Interviewer: A phenylalanine on one helix of the target lies amid the binder's starting contacts. The target is an EthD domain-containing protein from Pleosporales, possibly a single domain of it, and the binder is an 88-residue minibinder.

Target: MLPLFTVLIFGFRAANITHAEYKDHYDNVHVPLAKSIAGSAWPISHTRHYYGGNASLAAISAPMEWDSMAVLTFKDETHAFKFNYILGLPEAAARIHGDEKHFMAEGSPKMVVIGTDTSITKA

Starting binder: KIKGKKNLTKEELYYMLKSLQRFAGFVYAVAKSPSAELGYEMMEDTLEYLESLNLSEEYKKMVRELRESIDDSKEFKRKLKEFLKKAS

Computed backbone of the complex, before any changes:
């Protein structure tokens, strides 16, 4: 059984919005938009981890510059290609990037392609 | 085959080129994978669409140069970065 194809997306919050506003827009506006565009090419899972919203947890964490880390998992490399291709089509890209201006800083998001180089150890 | 409007705004063109830059980076990073052929096919589809646009002669030339360099990742990336600068 081959491991799932993984892509990480690091997001950086726009200067004039709060952590809660960033999370709210990402969860309730941006993701639904991207999902509607991707259709059947949507990843198996799109998990967002938000950093810095809990001051006590942030205080014991290493300082990081990103505000969110999304883990996208795909059935295989072809599935990931189709997703990226569809979101990169002219009208799709314009809508996605246009929406990013509402909540993401310049230079955001940053994509890291892990591929299948993933190991798991279960309890 | 990609379908879309024949005239893009400056902003739409810029973001399409940015998306192509990210996608090409993805394809070149996995070029030895069996799936790479699909990725190259999708890049060609995107470049064909760009050639069909009502672009200036300068931009049309830049698109053709990108297509000609598709098998040379270093040149493709360099030329696309130049195109992005002009389109920004």
């Amino acid at each position: 059984m081959l491991p799932l194809f993984t892509v990480l997306i690091f997001g950086f919050r726009a200067a004039n919005i709060t952590h809660a506003e960033y999370k709210d827009h990402y969860d309730n506006v941006h993701v639904p938009l991207a999902k509607s565009i991707a259709g059947s090419a949507w990843p198996i899972s799109h998990t967002r981890h938000y950093y810095g919203g809990n001051a006590s947890l942030a205080a014991i964490s290493a300082p990081m510059e990103w505000d969110s880390m999304a883990v996208l998992t795909f059935k295989d490399e072809t599935h990931a290609f189709k997703f990226n291709y569809i979101l990169g089509l002219p009208e799709a890209a314009a809508r996605i990037h246009g929406d990013e201006k509402h909540f993401m800083a310049e230079g955001s998001p940053k994509m890291v392609v892990i591929g299948t180089d993933t190991s798991i150890t279960k309890a | 085959k990609i379908k879309g409007k024949k005239n893009l705004t400056k902003e739409e063109l810029y973001y399409m080129l940015k998306s192509l830059q990210r996608f090409a980076g993805f394809v070149y990073a996995v070029a030895k994978s069996p799936s790479a052929e699909l990725g190259y096919e999708m890049m060609e589809d995107t470049l064909e669409y760009l050639e069909s646009l009502n672009l200036s002669e300068e931009y049309k030339k830049m698109v053709r140069e990108l297509r000609e360099s598709i098998d040379d990742s270093k040149e493709f990336k360099r030329k696309l970065k130049e195109f992005l600068k002009k389109a920004s």

How do they meet?

Designer: Binder helices 1 and 2 both rest against that ring, target Phe81, and helix 1 also reaches the target's strands. Every structure here, and every gain, loss or tie, is computed rather than measured.

Interviewer: The first binder mutation is Tyr49→Arg. What does the tyrosine touch?

Designer: From helix 2, it rests on Pro90 of the target. The mutation is expected to hurt, and no reliable pose emerges. An aromatic face probably suits proline better than a flexible, charged chain does.

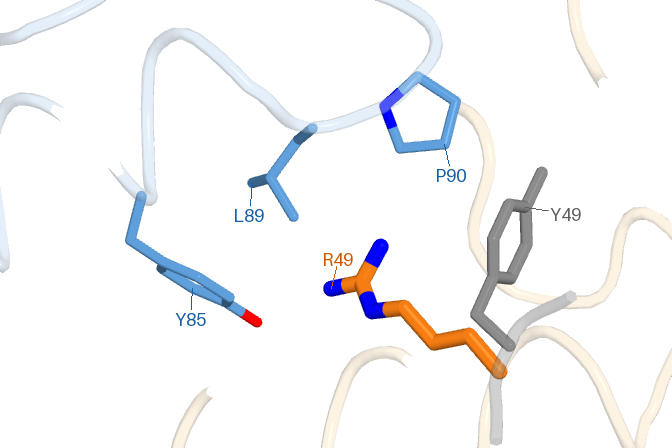
Binder Tyr49→Arg near target Tyr85, Leu89 and Pro90, with the old side chain gray, the new one orange and target residues blue. In every panel, a dashed line is a polar contact in that particular model; only those that persist from model to model count as bonds in the text.

Interviewer: What about Phe23→Ser, in helix 1?

Designer: Phe23 lies against target Phe81, Asn84 and Tyr85. Serine ranks about level, so the start remains the running best. A hydrogen bond to target Asn84 may offset the lost packing.

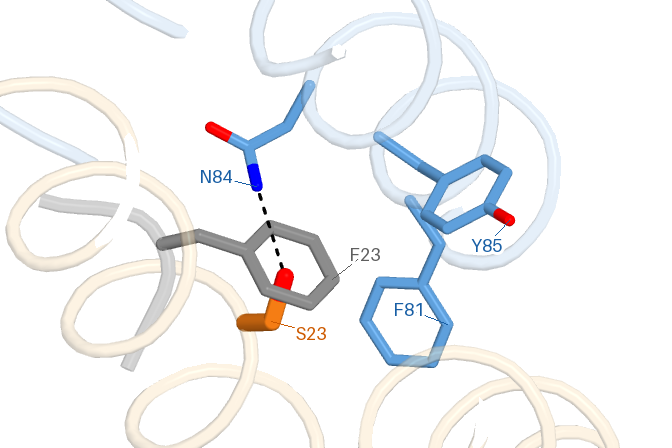
Binder Phe23→Ser with target Phe81, Asn84 and Tyr85.

Interviewer: And Ser19→Leu + Arg22→Ser?

Designer: These helix 1 residues touch target Gly88 and Met111, respectively. The pair scores far below the running best, with no dependable placement. Leucine may crowd the target's backbone, or arginine's reach may be missed; this round cannot separate them.

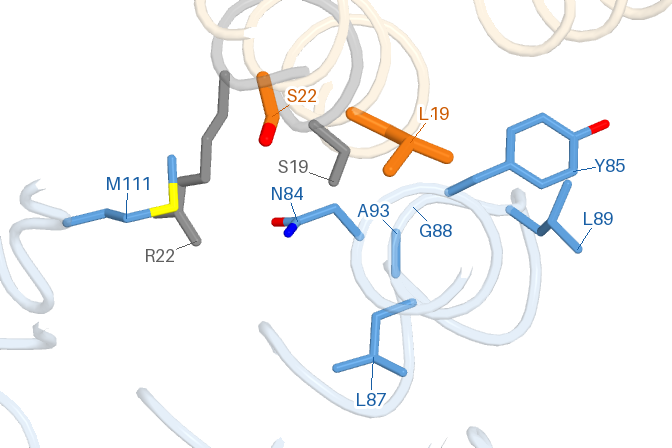
Binder Ser19→Leu + Arg22→Ser laid onto the earlier pose, near target Asn84, Gly88 and Met111.

Interviewer: How does Val27→Phe + Asp45→Glu fare?

Designer: Val27 in helix 1 grazes target Phe81, and Asp45 in helix 2 grazes target Tyr85. The variant ranks lower, and its pose is uncertain. Both side chains grow, so crowding is plausible, but neither can be singled out.

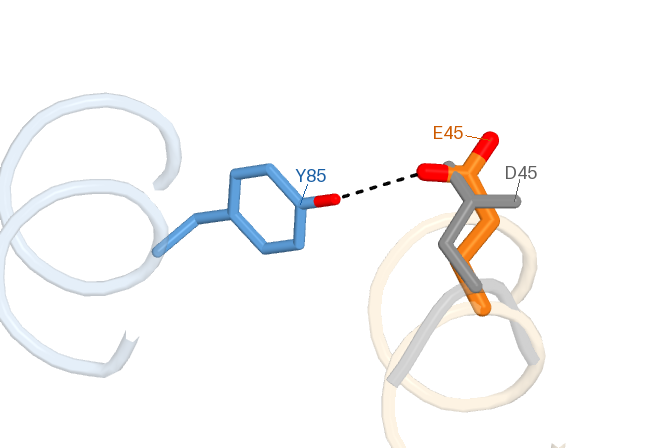
Binder Asp45→Glu beside target Tyr85.

Interviewer: What does Phe26→Arg replace?

Designer: A helix 1 ring nestled among target Phe5, Ala80, Phe81, Asn84 and Val113. The swap is expected to hurt badly. No trustworthy pose results, probably because burying a charge in this largely nonpolar pocket is costly.

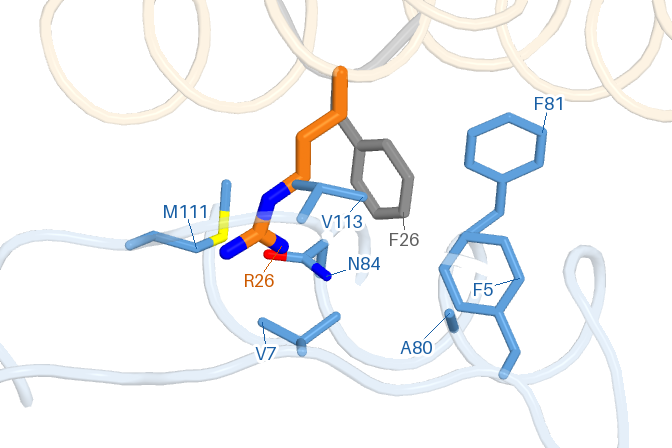
Binder Phe26→Arg laid onto the earlier pose, among target Phe5, Phe81, Asn84 and Val113.

Interviewer: What happens with Tyr49→Leu?

Designer: This again replaces the ring on target Pro90. Leucine scores below the running best and leaves the docking unsettled. With arginine also losing, I infer that tyrosine's flat surface matters, beyond simply being hydrophobic.

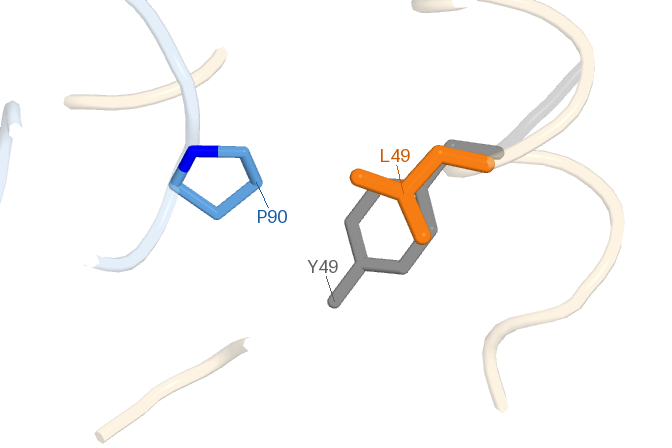
Binder Tyr49→Leu beside target Pro90.

Interviewer: And Gly39→Asn, in helix 2?

Designer: Gly39 only brushes target Phe81. Asparagine ranks far lower and yields no convincing pose. Having no side chain may be what leaves room for the target's ring.

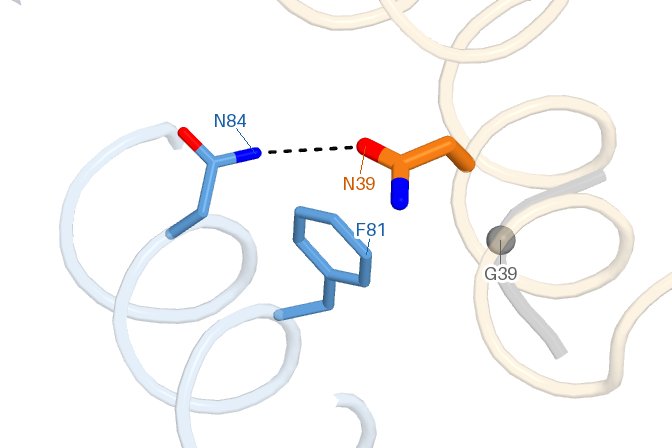
Binder Gly39→Asn near target Phe81 and Asn84.

Interviewer: What does Phe23→Gln do?

Designer: It removes the ring lying against target Phe81, Asn84 and Tyr85. It scores far above the start and becomes the running best. Glutamine only skims target Asn84 and Tyr85, but binder Ser19 now hydrogen-bonds to the target's Gly88 backbone, and binder Asp45 to target Tyr85. Perhaps a slimmer residue lets the helices settle, while serine is too short to give the same benefit.

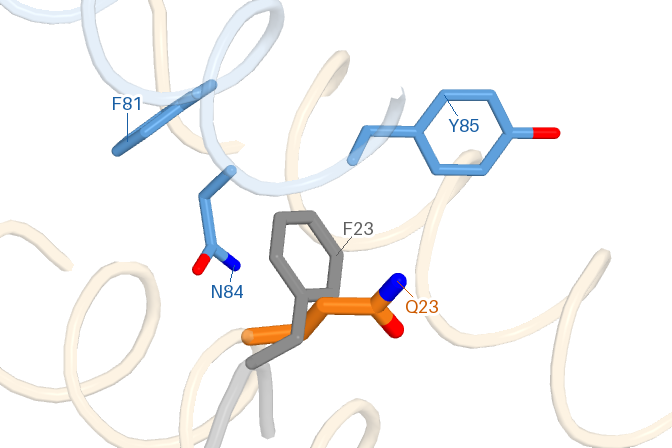
Binder Phe23→Gln with target Phe81, Asn84 and Tyr85.

Interviewer: With Gln23 carried forward, how about Arg22→Trp?

Designer: Arg22 now hydrogen-bonds to target Asn84 and leans on target Met111. Tryptophan is expected to hurt greatly. It touches both but loses the hydrogen bond, suggesting that bulk cannot replace arginine's flexible, polar reach.

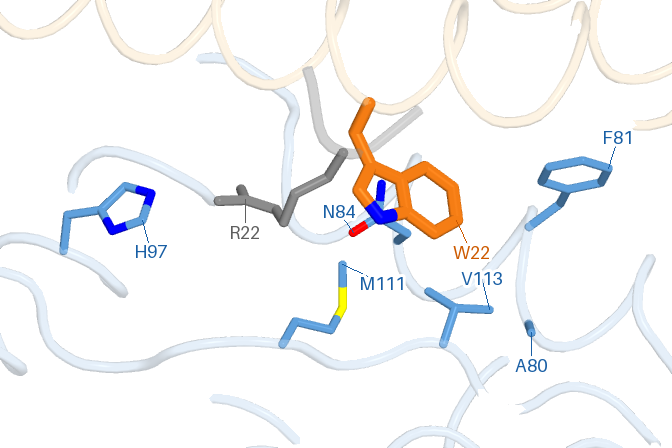
Binder Arg22→Trp near target Asn84, His97 and Met111.

Interviewer: And Phe26→Ile?

Designer: In the running best, Phe26 contacts target Val7, Phe81, Asn84, Met111 and Val113. Isoleucine ranks far higher and is kept. It sits against target Phe5, Ala80, Phe81, Met111 and Val113. Binder Arg22 gains a salt bridge to target Glu100, and binder Ser19 switches its hydrogen bond to target His97. The compact, branched shape seems to reseat helix 1.

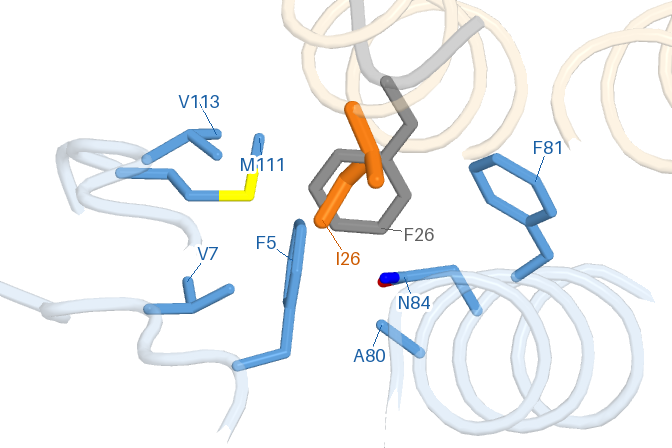
Binder Phe26→Ile among target Phe5, Val7, Phe81, Met111 and Val113.

Interviewer: What comes of Lys3→Arg + Ser19→Leu?

Designer: Lys3, in a loop, has glancing contact with target Pro90, while Ser19 sits on target Gly88 and bonds to target His97. Together they score far below the running best, without a credible pose. Leucine cannot make that hydrogen bond and appears in both losing pairs, so I suspect it, though it is never tested alone.

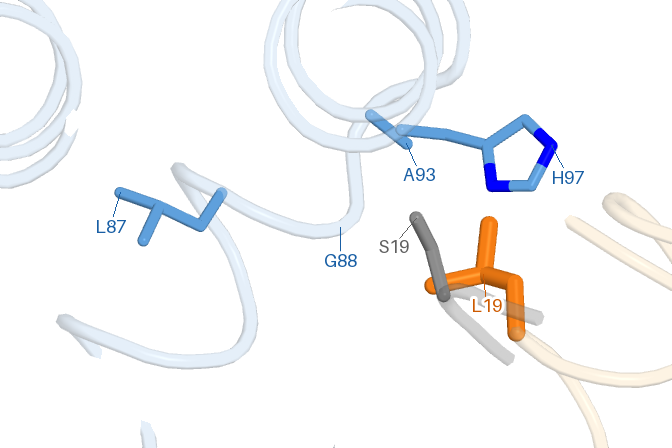
Binder Ser19→Leu near target Leu87, Gly88, Ala93 and His97.

Interviewer: What about reversing a charge with Asp45→Lys?

Designer: Asp45 touches target Tyr85 and hydrogen-bonds to it. Lysine ranks lower. The touch survives but the bond goes, probably because lysine cannot accept a hydrogen bond from the tyrosine's hydroxyl.

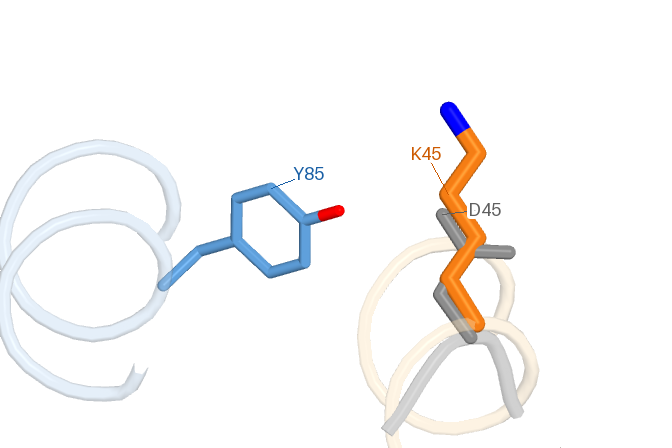
Binder Asp45→Lys beside target Tyr85.

Interviewer: And Tyr15→Thr, in helix 1?

Designer: Tyr15 spreads across target Ala93, Ala94, His97 and Gly98. The mutation is expected to hurt. Threonine keeps only Ala93 and His97 of those, and the binder loses its Arg22 salt bridge and the bond from Ser19 to target His97. That disturbance may matter more than the smaller size.

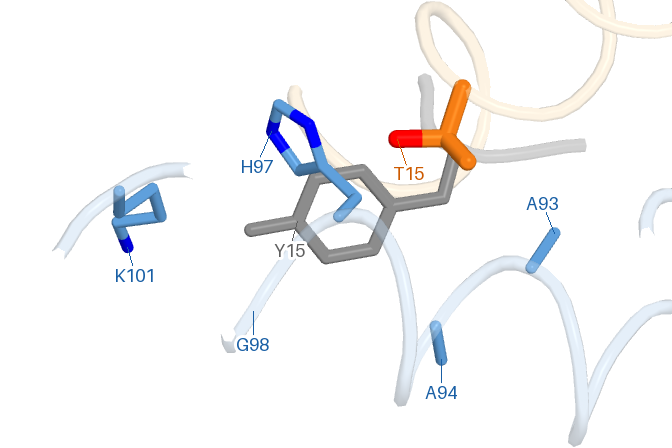
Binder Tyr15→Thr near target Ala93, Ala94, His97 and Gly98.

Interviewer: How does Ile2→Trp compare?

Designer: Ile2, in the opening loop, nestles against target Tyr85, Leu89 and Pro90. Tryptophan scores far below it. The new ring retains target Leu89 and Pro90, but it and binder Asp45 both lose their packing against target Tyr85. It may be too bulky for this corner.

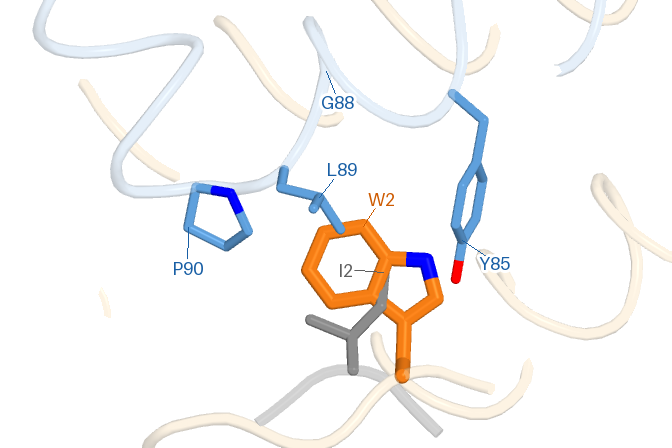
Binder Ile2→Trp with target Tyr85, Leu89 and Pro90.

Interviewer: What about Arg22→Met?

Designer: Here Arg22 lies along target His97 and Pro109 and pairs with target Glu100. Methionine ranks far lower. It shifts to target Met111, with no charge to sustain the salt bridge. As with tryptophan, hydrophobic contact seems a poor substitute for arginine's polar tip.

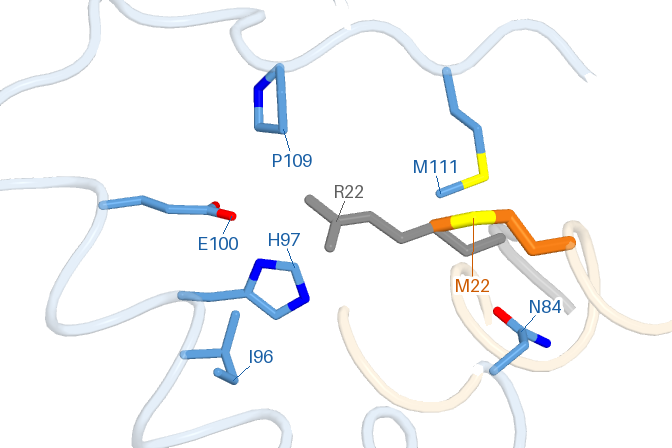
Binder Arg22→Met near target His97, Glu100, Pro109 and Met111.

Interviewer: Ile26→Leu swaps one isomer for another. Does that matter?

Designer: Ile26 contacts target Phe5, Ala80, Phe81, Met111 and Val113. Leucine is expected to hurt severely. It loses target Ala80 and Met111 despite having the same atoms, so the pocket appears sensitive to where the side chain branches.

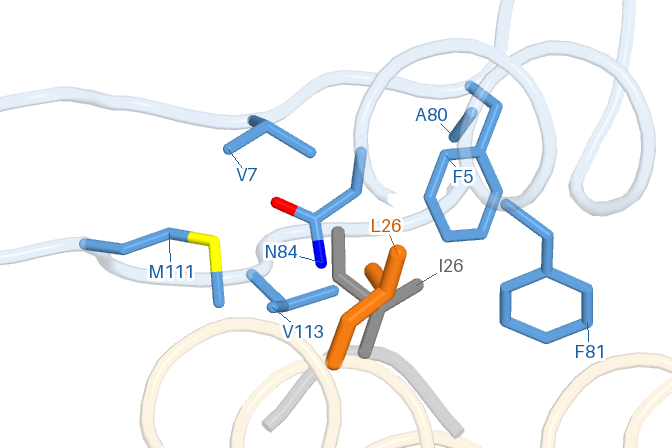
Binder Ile26→Leu among target Phe5, Ala80, Phe81, Met111 and Val113.

Interviewer: And Ser19→Thr + Ile26→Val?

Designer: Ser19 touches target Gly88 and bonds to target His97, while Ile26 fills the pocket just described. This variant scores far below the running best. Threonine keeps the touch but loses the bond, and valine reaches only target Phe5 and Phe81. Either loss could be responsible.

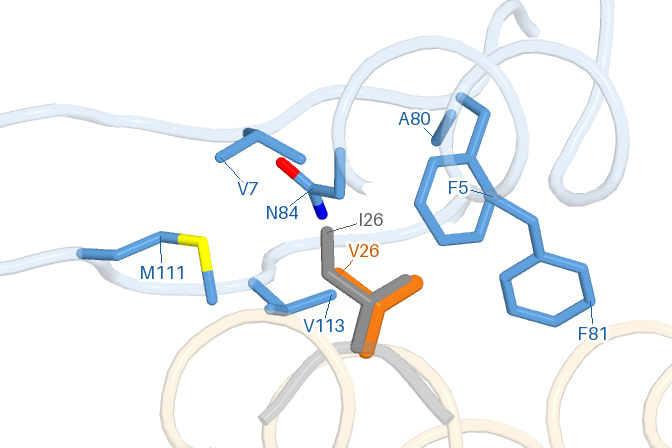
Binder Ile26→Val among target Phe5, Phe81, Met111 and Val113.

Interviewer: What follows from Tyr15→Asp + Leu38→Ile?

Designer: Tyr15 covers target Ala93, Ala94, His97 and Gly98, and Leu38 in helix 2 touches target Thr78. The pair ranks higher and becomes the running best. Asp15 keeps those contacts except Gly98 and adds a backbone-mediated hydrogen bond with target His97. Ile38 reaches target Phe81 as well as Thr78. Either could explain the gain, but the tyrosine looks replaceable.

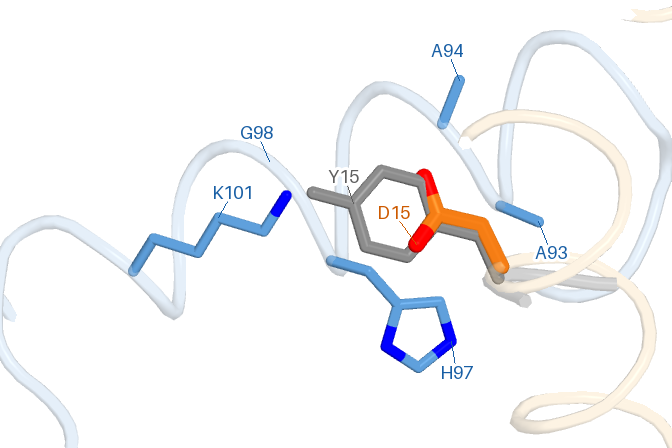
Binder Tyr15→Asp near target Ala93, Ala94, His97 and Gly98.

Interviewer: And Asn54→Lys?

Designer: Asn54 sits in a loop without lasting target contact. Lysine scores about the same and is not kept. It also stays clear of the target, which probably explains the tie.

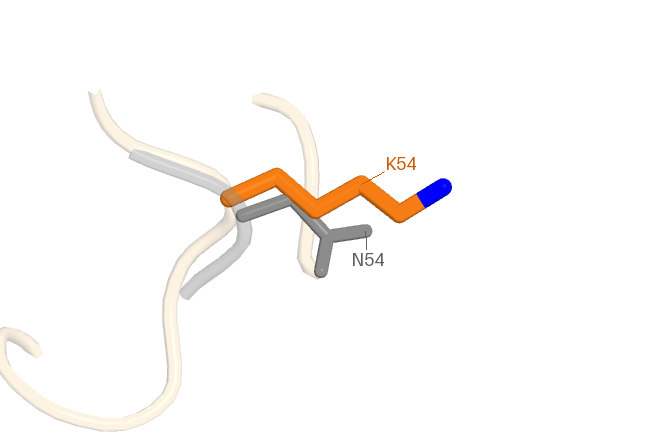
Binder Asn54→Lys, with no target residue near enough to draw.

Interviewer: Which design is best overall?

Designer: The one carrying Tyr15→Asp + Phe23→Gln + Phe26→Ile + Leu38→Ile. It ranks far higher than the start, and its interface is predicted with confidence, though actual binding is unknown.

Final binder: KIKGKKNLTKEELYDMLKSLQRQAGIVYAVAKSPSAEIGYEMMEDTLEYLESLNLSEEYKKMVRELRESIDDSKEFKRKLKEFLKKAS

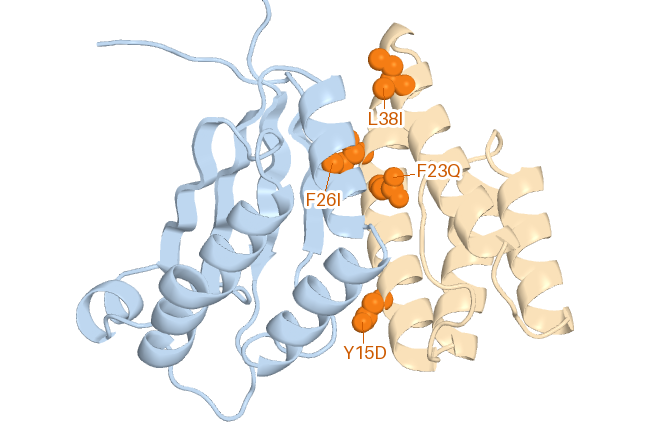
The final complex, with the target pale blue, the binder pale orange and side chains that differ from the start as orange spheres.

Interviewer: So what does this target want from a binder?

Designer: The predictions favor a closely fitted nonpolar core. Binder Ile26 occupies the pocket formed by target Phe5, Val7, Phe81 and Met111, while binder Val27, Val30, Ile38 and Met42 surround target Phe81. Nearby, the binder does best with glutamine at 23 and glycine at 39. Against target Pro90, it is better off keeping Ile2 and Tyr49.

Around the core, the favored design has specific polar partners: binder Arg22 for target Glu100, binder Ser19 and Asp15 for target His97, and binder Asp45 for target Tyr85. Binder Glu11 also pairs with target Lys101, and binder Ser33 and Ser35 with target Glu77, though those positions go untested.

The predictions argue against charge or the leucine shape at binder position 26, hydrophobic replacements at 22, a positive charge at 45, and added bulk at 2, 39 and probably 19. On this surface, shape and well-placed polar groups appear to count for more than large side chains.